A glutamate on one of the target's helices is the landmark of this site, offering a negative charge beside a small nonpolar patch, with glutamines, aromatic rings and more acidic side chains nearby. The target is a bacterial metal ABC transporter substrate-binding protein, and the binder is a helical miniprotein of 88 residues. The structures and the effects on binding are all computational predictions and have not been tested experimentally.

Target sequence: MPLRRTVLRPLATAAAVLTAGVGLVACGTDSGADDDAIHVGTSPGPYSVLFQEGIDPILTDAGYTVEYTDFTDLQQADVAVAEGSVDLNVDQHTSYMENFNNETGSDLAAITPIPTVPAGLYSERHDGLDAVADGHTVGIPADASNQARAFLMLADAGWITLDPDANPGLLTSADIQDNPNNLDIQTMDSATIPRSLADLDWGVIPGSISYSSGVDPQLQHFQEELRPELILQAVVRSEDADSEWAQAVVDAYNDPAFHDFLAEENENDYWFVPEEITPAD

Starting binder: MTLKEQEKMIKDFGEEVVEIFKENEPEAYKDFEKKVRRVLYLIIMMREKIENSDDPELVEYFKKNHLEPFIEEIKEFLEEIKEYFKNQ

The two are predicted to dock like this:
């Protein structure tokens, strides 16, 4: 009988082939992380910037080293957290994390809610929600969790109705009950929606994408009312959720120094601050 | 062959590999299954981004430089593990 260890070489080869086939750029190697080093996997958006400017200094003062690996998208950052090449991501809401876990069998965990930028409904062609008309095109995010929040926004705008028994975190077009204007709802990569506004009647743009694209805020005609499952989270592997370094991250988001910094950055209520990290009066 | 057809081939091959390991290496297959699921997750997300771009040159680049080589490698790996376990 061949030894079972002789098969382990094909498994290692398969894992390498599968990883290389999707073009994962070199993930940072975690060659012996200790409690002093926190490896952050970033994706484009305001949340990793907020972390770098407002949280990193607090962690550094507490004796931690913070290291960053920048990914081109959140999907790659989440795979990196799940596989252990980074420790922390601060660029996703609860529904995104839960969908990732469900799709991959991973066990990512949220350790604290964090300040969040709401999504918006945008148009270059139209001057307000009352301009909606029969057959208008609406671009929405293709990923499951941001797509669900887009359907909620269209319902909140009064443009559609949704099945009241549907899961609000997992909505699809199948959950539309009424679409009285026969809106042509088109899924697309959320990063492309801002530049597609010239070819759409409307676009739903998540806050991280509206931030990174620099889309003109005057083109926003409706702003999302944030639901609990759409609040951004600091995300780690569940095995690390009770670690000293994870607790230091939680403490940093609650630190008065962070909130003083954030207050200077939040003159226009750009950031929604969750109650869990709001200083007590 | 469309991006979705290539994606389905990759999914079907990955599931077949996982099933072979589940039957022959039950202690090792769970970690391997998670890696397969993560890879497929990235492929699906990237395909969706590329189709939504409406850029035929990007679609063709992704097919030729990522999916076609990957399909060939996983097909070869699948044949290797079938032969390995058949000859035990």

The binder's second helix supplies most of the starting interface, while its first and third helices meet the target's hydrophobic N-terminal stretch. Each step mutates the working design, meaning the best variant so far.

Step 1 makes V39N+F70L, replacing residues on the second and third helices that both rest against target Leu18. The calculation favors the pair, which enters the working design. The binder shifts, leaving Asn39 and Leu70 just brushing target Val22 and Gly23, while its Phe77 gains target Val17. That new packing may help, but the mutated residues' own contacts do not explain the gain.

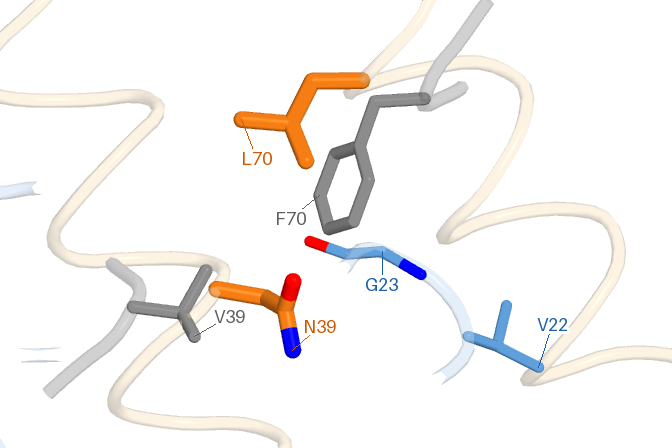
V39N+F70L near target Val22 and Gly23, with the old binder laid onto the new pose, old side chains gray, new ones orange and target residues blue. Dashes in these pictures mark polar contacts in a single prediction; a bond that most other predictions lack is treated as absent in the text.

Step 2 tries D31V+R37Y on the second helix. Asp31 has no lasting partner, whereas Arg37 hydrogen-bonds to the backbone of target Asn102 and Glu103 and lies against Thr104. The variant is strongly disfavored, and no reliable pose emerges. Losing Arg37 is the likelier cause, since tyrosine cannot reproduce arginine's spread of hydrogen-bond donors.

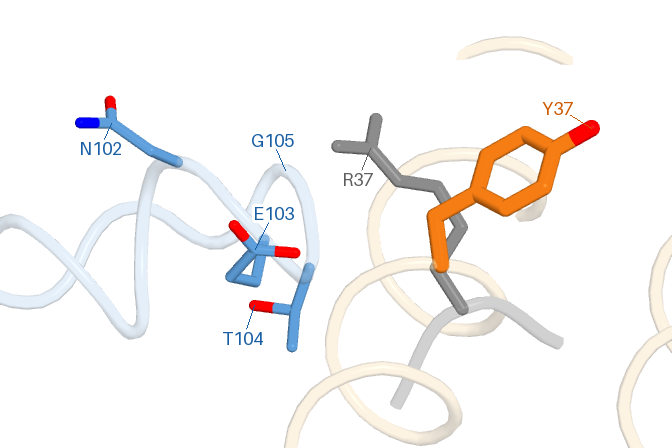
R37Y laid onto the earlier pose, beside target Asn102, Glu103 and Thr104.

Step 3 places E73D+E80H on the third helix, where Glu73 touches target Val22 and Glu80 makes no regular contact. The modelled interaction gets much weaker. The binder cannot be placed with confidence, which the old contacts hardly explain. Aspartate's shorter reach and poorer fit to a helix might contribute.

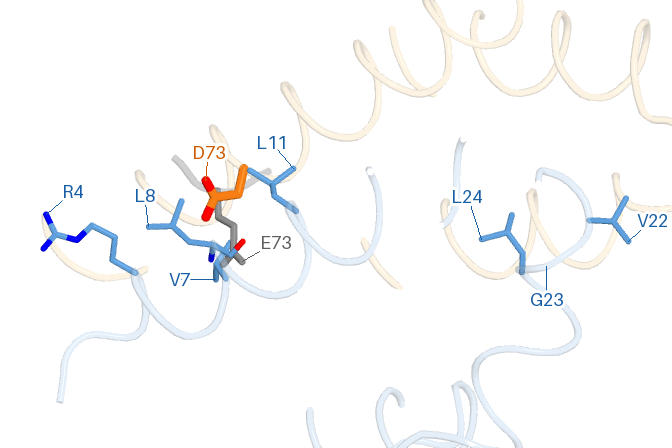
E73D with target residues including Leu11, Val22 and Leu24.

In step 4, D31L+Y41D changes the unengaged Asp31 along with Tyr41, whose ring sits among target Gln75, Phe100, Glu103 and Thr104 and whose hydroxyl bonds to Tyr96. The calculation heavily disfavors this pair and finds no dependable pose. Aspartate at 41 would vacate the ring's space and put negative charge near target Glu103, probably the main problem.

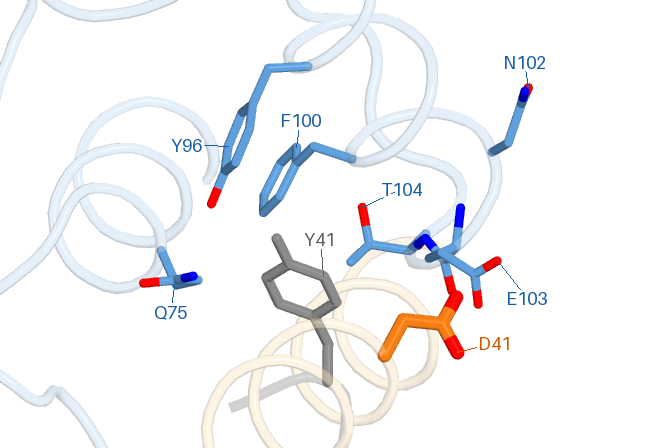
Y41D laid onto the earlier pose, among target Gln75, Tyr96, Phe100 and Glu103.

Step 5 is F32E+R38A, again on the second helix. Phe32 has no consistent contact. Arg38 lies across target Val79, Ala82, Glu83 and Thr104, forming a salt bridge with Glu83 and a hydrogen bond to Ser106. The result is a far weaker modelled interaction, with no trustworthy placement. Alanine has neither the reach nor the charge to replace arginine, although Glu32 may share the blame.

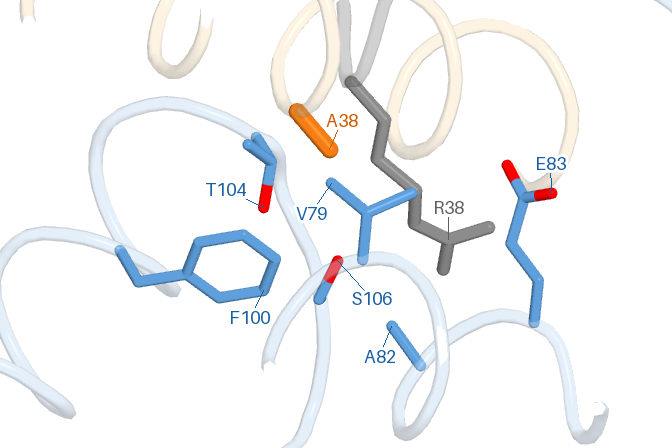
R38A laid onto the earlier pose, facing target Val79, Ala82, Glu83 and Ser106.

Step 6 makes E73W alone, replacing the glutamate that touches target Val22. It is disfavored by the calculation. Trp73 finds target Thr13, Ala14 and Val17, and binder Leu70 reaches Leu18. In the shifted pose, however, Arg38 loses its salt bridge to target Glu83 and Phe77 leaves Val17. Accommodating the large ring seems to cost more than its packing returns.

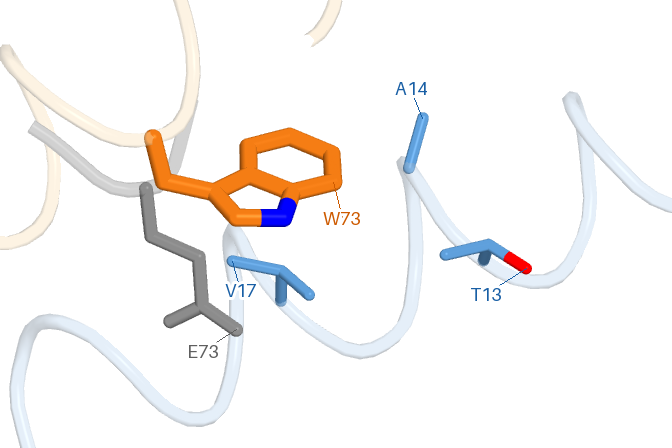
E73W near target Thr13, Ala14 and Val17, with the old binder laid onto the new pose.

Step 7 introduces I44K at a second-helix position with no persistent target contact. The modelled interaction gets stronger, and the mutation is kept. Lys44 forms a salt bridge with target Glu103, while a shift in pose breaks the one between binder Lys49 and target Asp73. A long, positive side chain apparently exploits an acidic neighbor that isoleucine leaves unused.

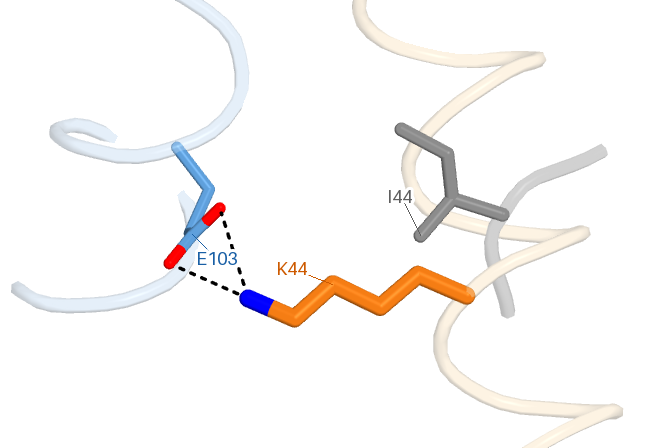
I44K beside target Glu103.

Step 8, E23K+R38L, alters a first-helix glutamate with no partner and the arginine that engages target Glu83 and Ser106. The pair is disfavored by a wide margin. Lys23 also finds no partner. Leu38 nestles against target Val79, Ala82, Phe100 and Thr104, but arginine's polar bonds are gone. As the binder moves, its Lys34 leaves target Gly105, its Lys35 loses a salt bridge to Glu83, and its Tyr41 loses the bond to Tyr96. This suggests that nonpolar packing alone is insufficient at 38.

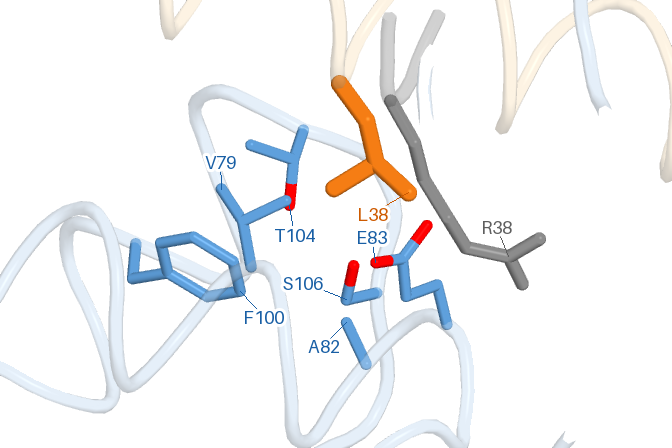
R38L among target Val79, Ala82, Glu83, Phe100 and Thr104.

Step 9 tests F21Y+A28Y. Phe21, on the first helix, now rests on target Ala14, and the loop residue Ala28 grazes target Leu11. Here the modelled interaction weakens. Tyr21 meets target Val7, Tyr28 skims Arg4, and the binder's Phe32 and Phe77 pick up Leu11 and Pro10. The shift also separates binder Lys35 from its salt bridge with Glu83 and binder Ile81 from Val17, losses that may outweigh the gains.

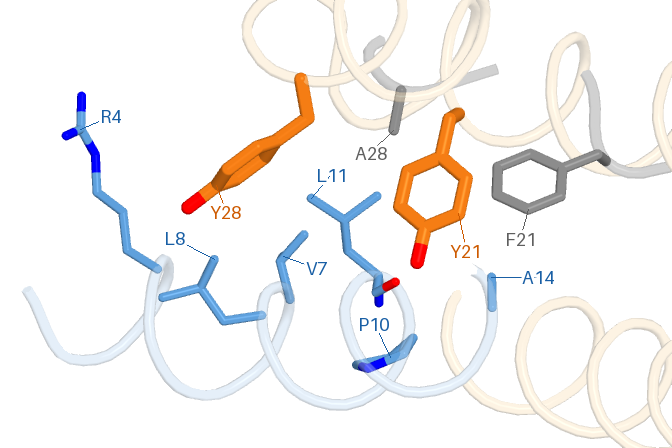
F21Y+A28Y along target Arg4, Val7, Leu11 and Ala14.

Step 10 brings N39I+M45H to the second helix. Asn39 by now has no stable contact, and Met45 leans on target Gln75. This combination is favored and becomes the working design. Ile39 sits against target Leu18, and His45 adds a hydrogen bond to Gln75 while keeping the packing, though binder Ile81 slips off Val17. Each new side chain suits its partner, one nonpolar and one polar, so either or both could account for the gain.

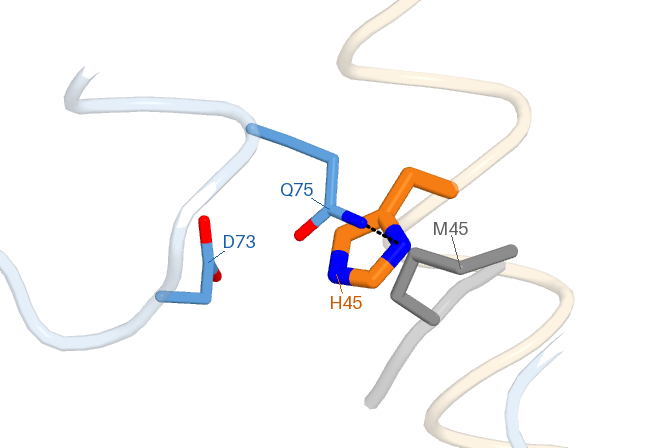
M45H near target Asp73 and Gln75.

Step 11 applies E25D+F32D. Glu25, in the loop, lightly touches target Leu3 and Arg4, and Phe32 just reaches Leu11. The calculation disfavors the change. In the altered pose Asp25 has no regular partner and Asp32 only brushes target Leu8. A charge beside these leucines may be unwelcome, but such faint contacts are thin evidence.

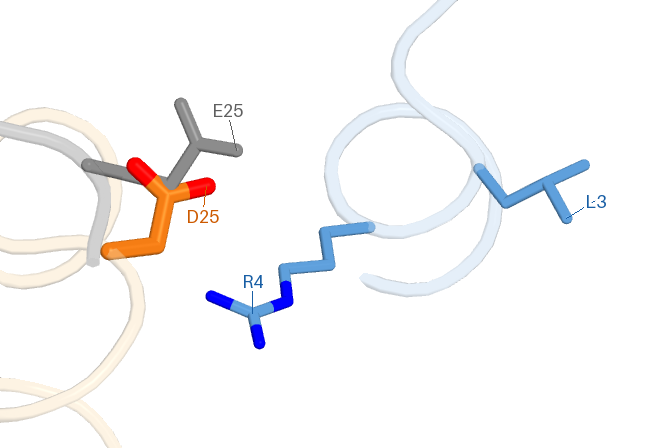
E25D near target Leu3 and Arg4.

Step 12 makes R37D alone, removing the arginine bonded to the backbone of target Asn102 and Glu103. The modelled interaction becomes far weaker, and the pose is uncertain. This isolates the importance of position 37. Backbone carbonyls near a helix end welcome donors and positive charge, and aspartate presumably fails because it offers neither.

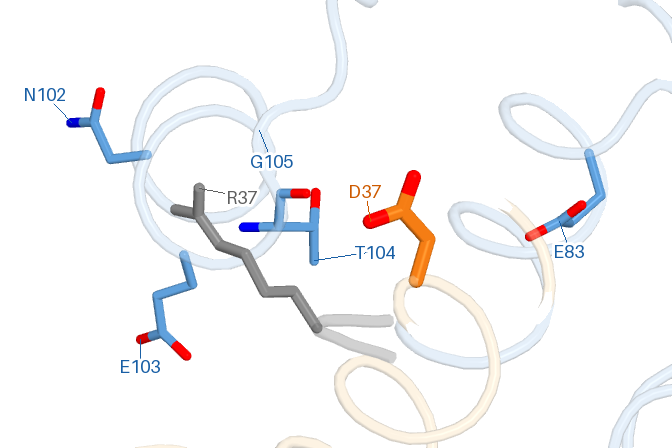
R37D laid onto the earlier pose, near target Asn102, Glu103 and Thr104.

Step 13, F32L, replaces the ring that grazes target Leu11. The calculation is essentially indifferent, so Phe32 stays. Leu32 settles against Leu11, and the binder's Leu42 and Ile74 gain target Val22 and Leu18. Either nonpolar residue seems acceptable here, and extra contacts need not bring a predicted benefit.

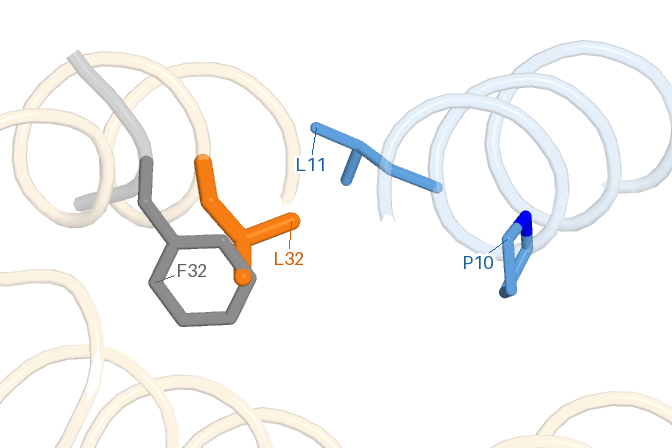
F32L beside target Pro10 and Leu11.

In step 14, L42F enlarges a second-helix residue lying against target Gln75, Gln76 and Val79. It is strongly disfavored. Phe42 keeps Gln76 and reaches target Val22 but loses Gln75 and Val79, and binder Arg38 also comes off Val79. The ring probably fits leucine's space poorly and displaces the helix.

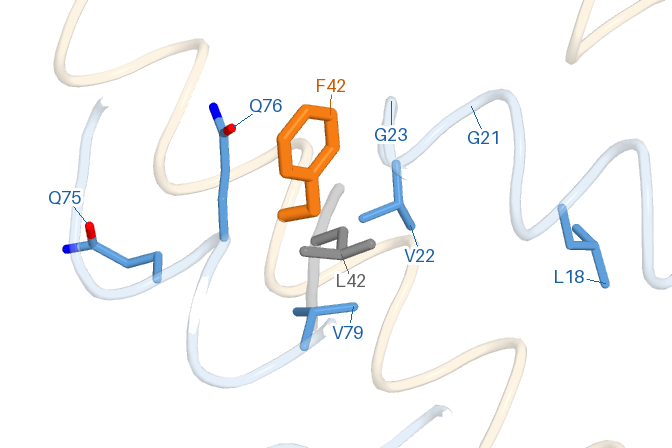
L42F with target Val22, Gln75, Gln76 and Val79.

Step 15 combines E25Q+L70F. Glu25 skims target Leu3 and Arg4, while Leu70 has no lasting contact. A stronger modelled interaction results, and both mutations are carried forward. Gln25 has no steady partner, but Phe70 covers target Ala15 and Leu18. With the pose adjusted, binder Lys35 bonds to the Leu18 backbone, and binder Glu73 and Phe77 meet Ala15 and Thr19. The ring plausibly helps, yet it is not tested alone, and its removal accompanies a gain in step 1, so its value may depend on neighbors such as Ile39.

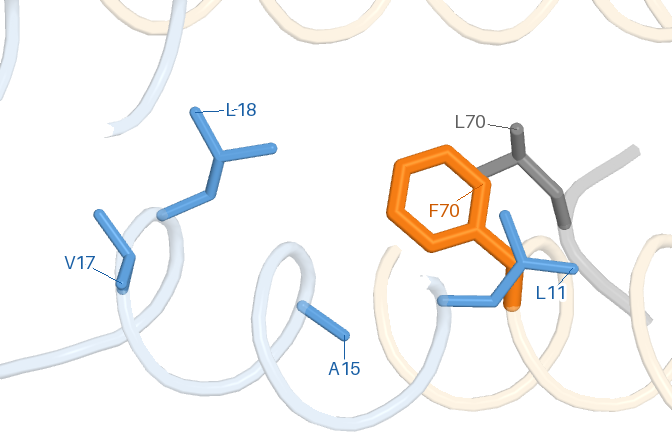
L70F near target Ala15, Val17 and Leu18.

Step 16 pairs R37P+Y61R, changing the arginine that bonds to the target backbone and a third-helix tyrosine without a regular contact. The calculation disfavors it sharply and gives no credible pose. Proline lacks arginine's donors and disrupts helices, making it the likelier culprit.

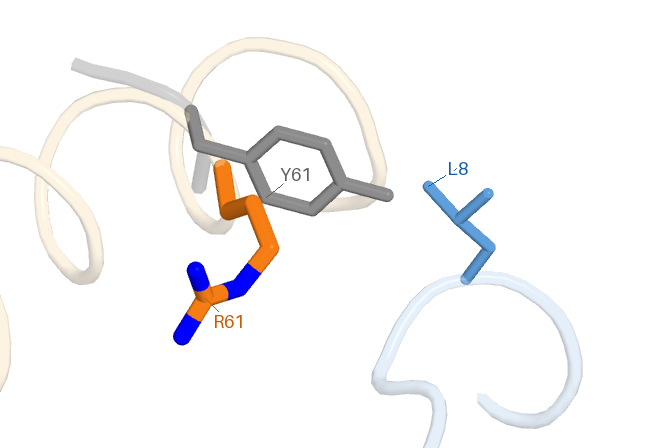
Y61R laid onto the earlier pose, with target Leu8.

Step 17 is K44D+Y61F. Lys44 pairs with target Glu103, and Tyr61 remains unengaged. The modelled interaction gets much weaker. Neither new residue holds a contact, and although binder His45 gains a hydrogen bond to target Asp73, the binder's Lys35, Glu73 and Phe77 lose their packing on Leu18, Ala15 and Thr19. Reversing the charge opposite Glu103 is the probable cause, in keeping with step 7.

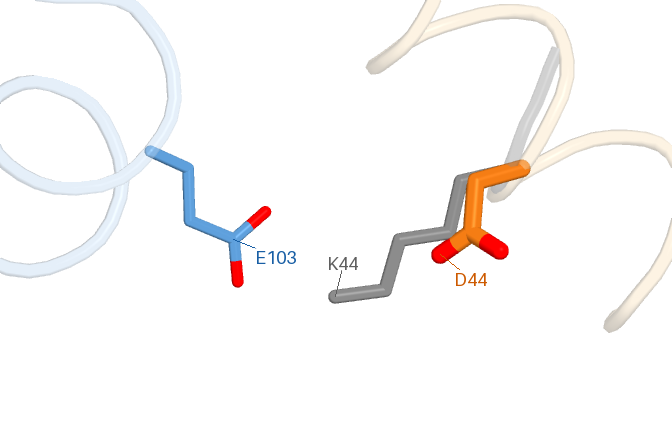
K44D beside target Glu103.

The best design overall is the working design from step 15. It differs from the start by E25Q+V39I+I44K+M45H, has a confidently predicted interface, and is greatly favored over the start by the calculation.

Final binder: MTLKEQEKMIKDFGEEVVEIFKENQPEAYKDFEKKVRRILYLIKHMREKIENSDDPELVEYFKKNHLEPFIEEIKEFLEEIKEYFKNQ

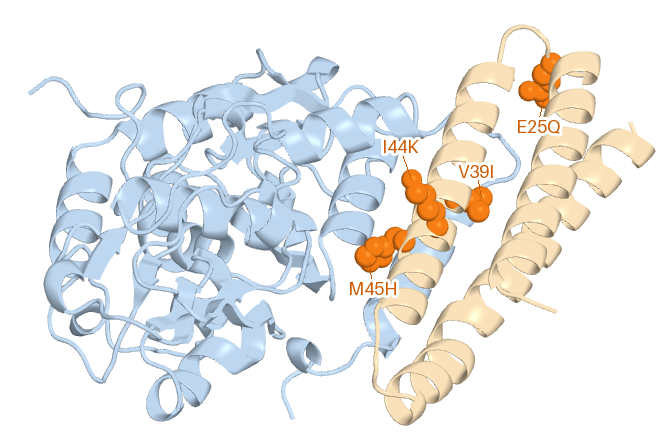
The final complex, with the target pale blue, the binder pale orange and side chains that differ from the start as orange spheres.

The predictions favor a binder whose second helix presents positive, hydrogen-bonding side chains to this acidic surface: Arg37 for the target backbone at Asn102 and Glu103, Arg38 and Lys35 for Glu83, and Lys44 for the Glu103 side chain. Between them, the models favor Tyr41 against target Phe100 and bonded to Tyr96, and a leucine-sized residue at 42 against Val79. Histidine at 45 suits target Gln75, and nonpolar residues at 39 and 70 suit target Leu18 in the final pose, although these preferences rest on paired mutations.

The calculation disfavors variants that replace either arginine, put an acid at 37, 41 or 44, or add a bulky ring at 42 or 73. It also disfavors the variants that gain nonpolar packing while giving up a salt bridge to target Glu83.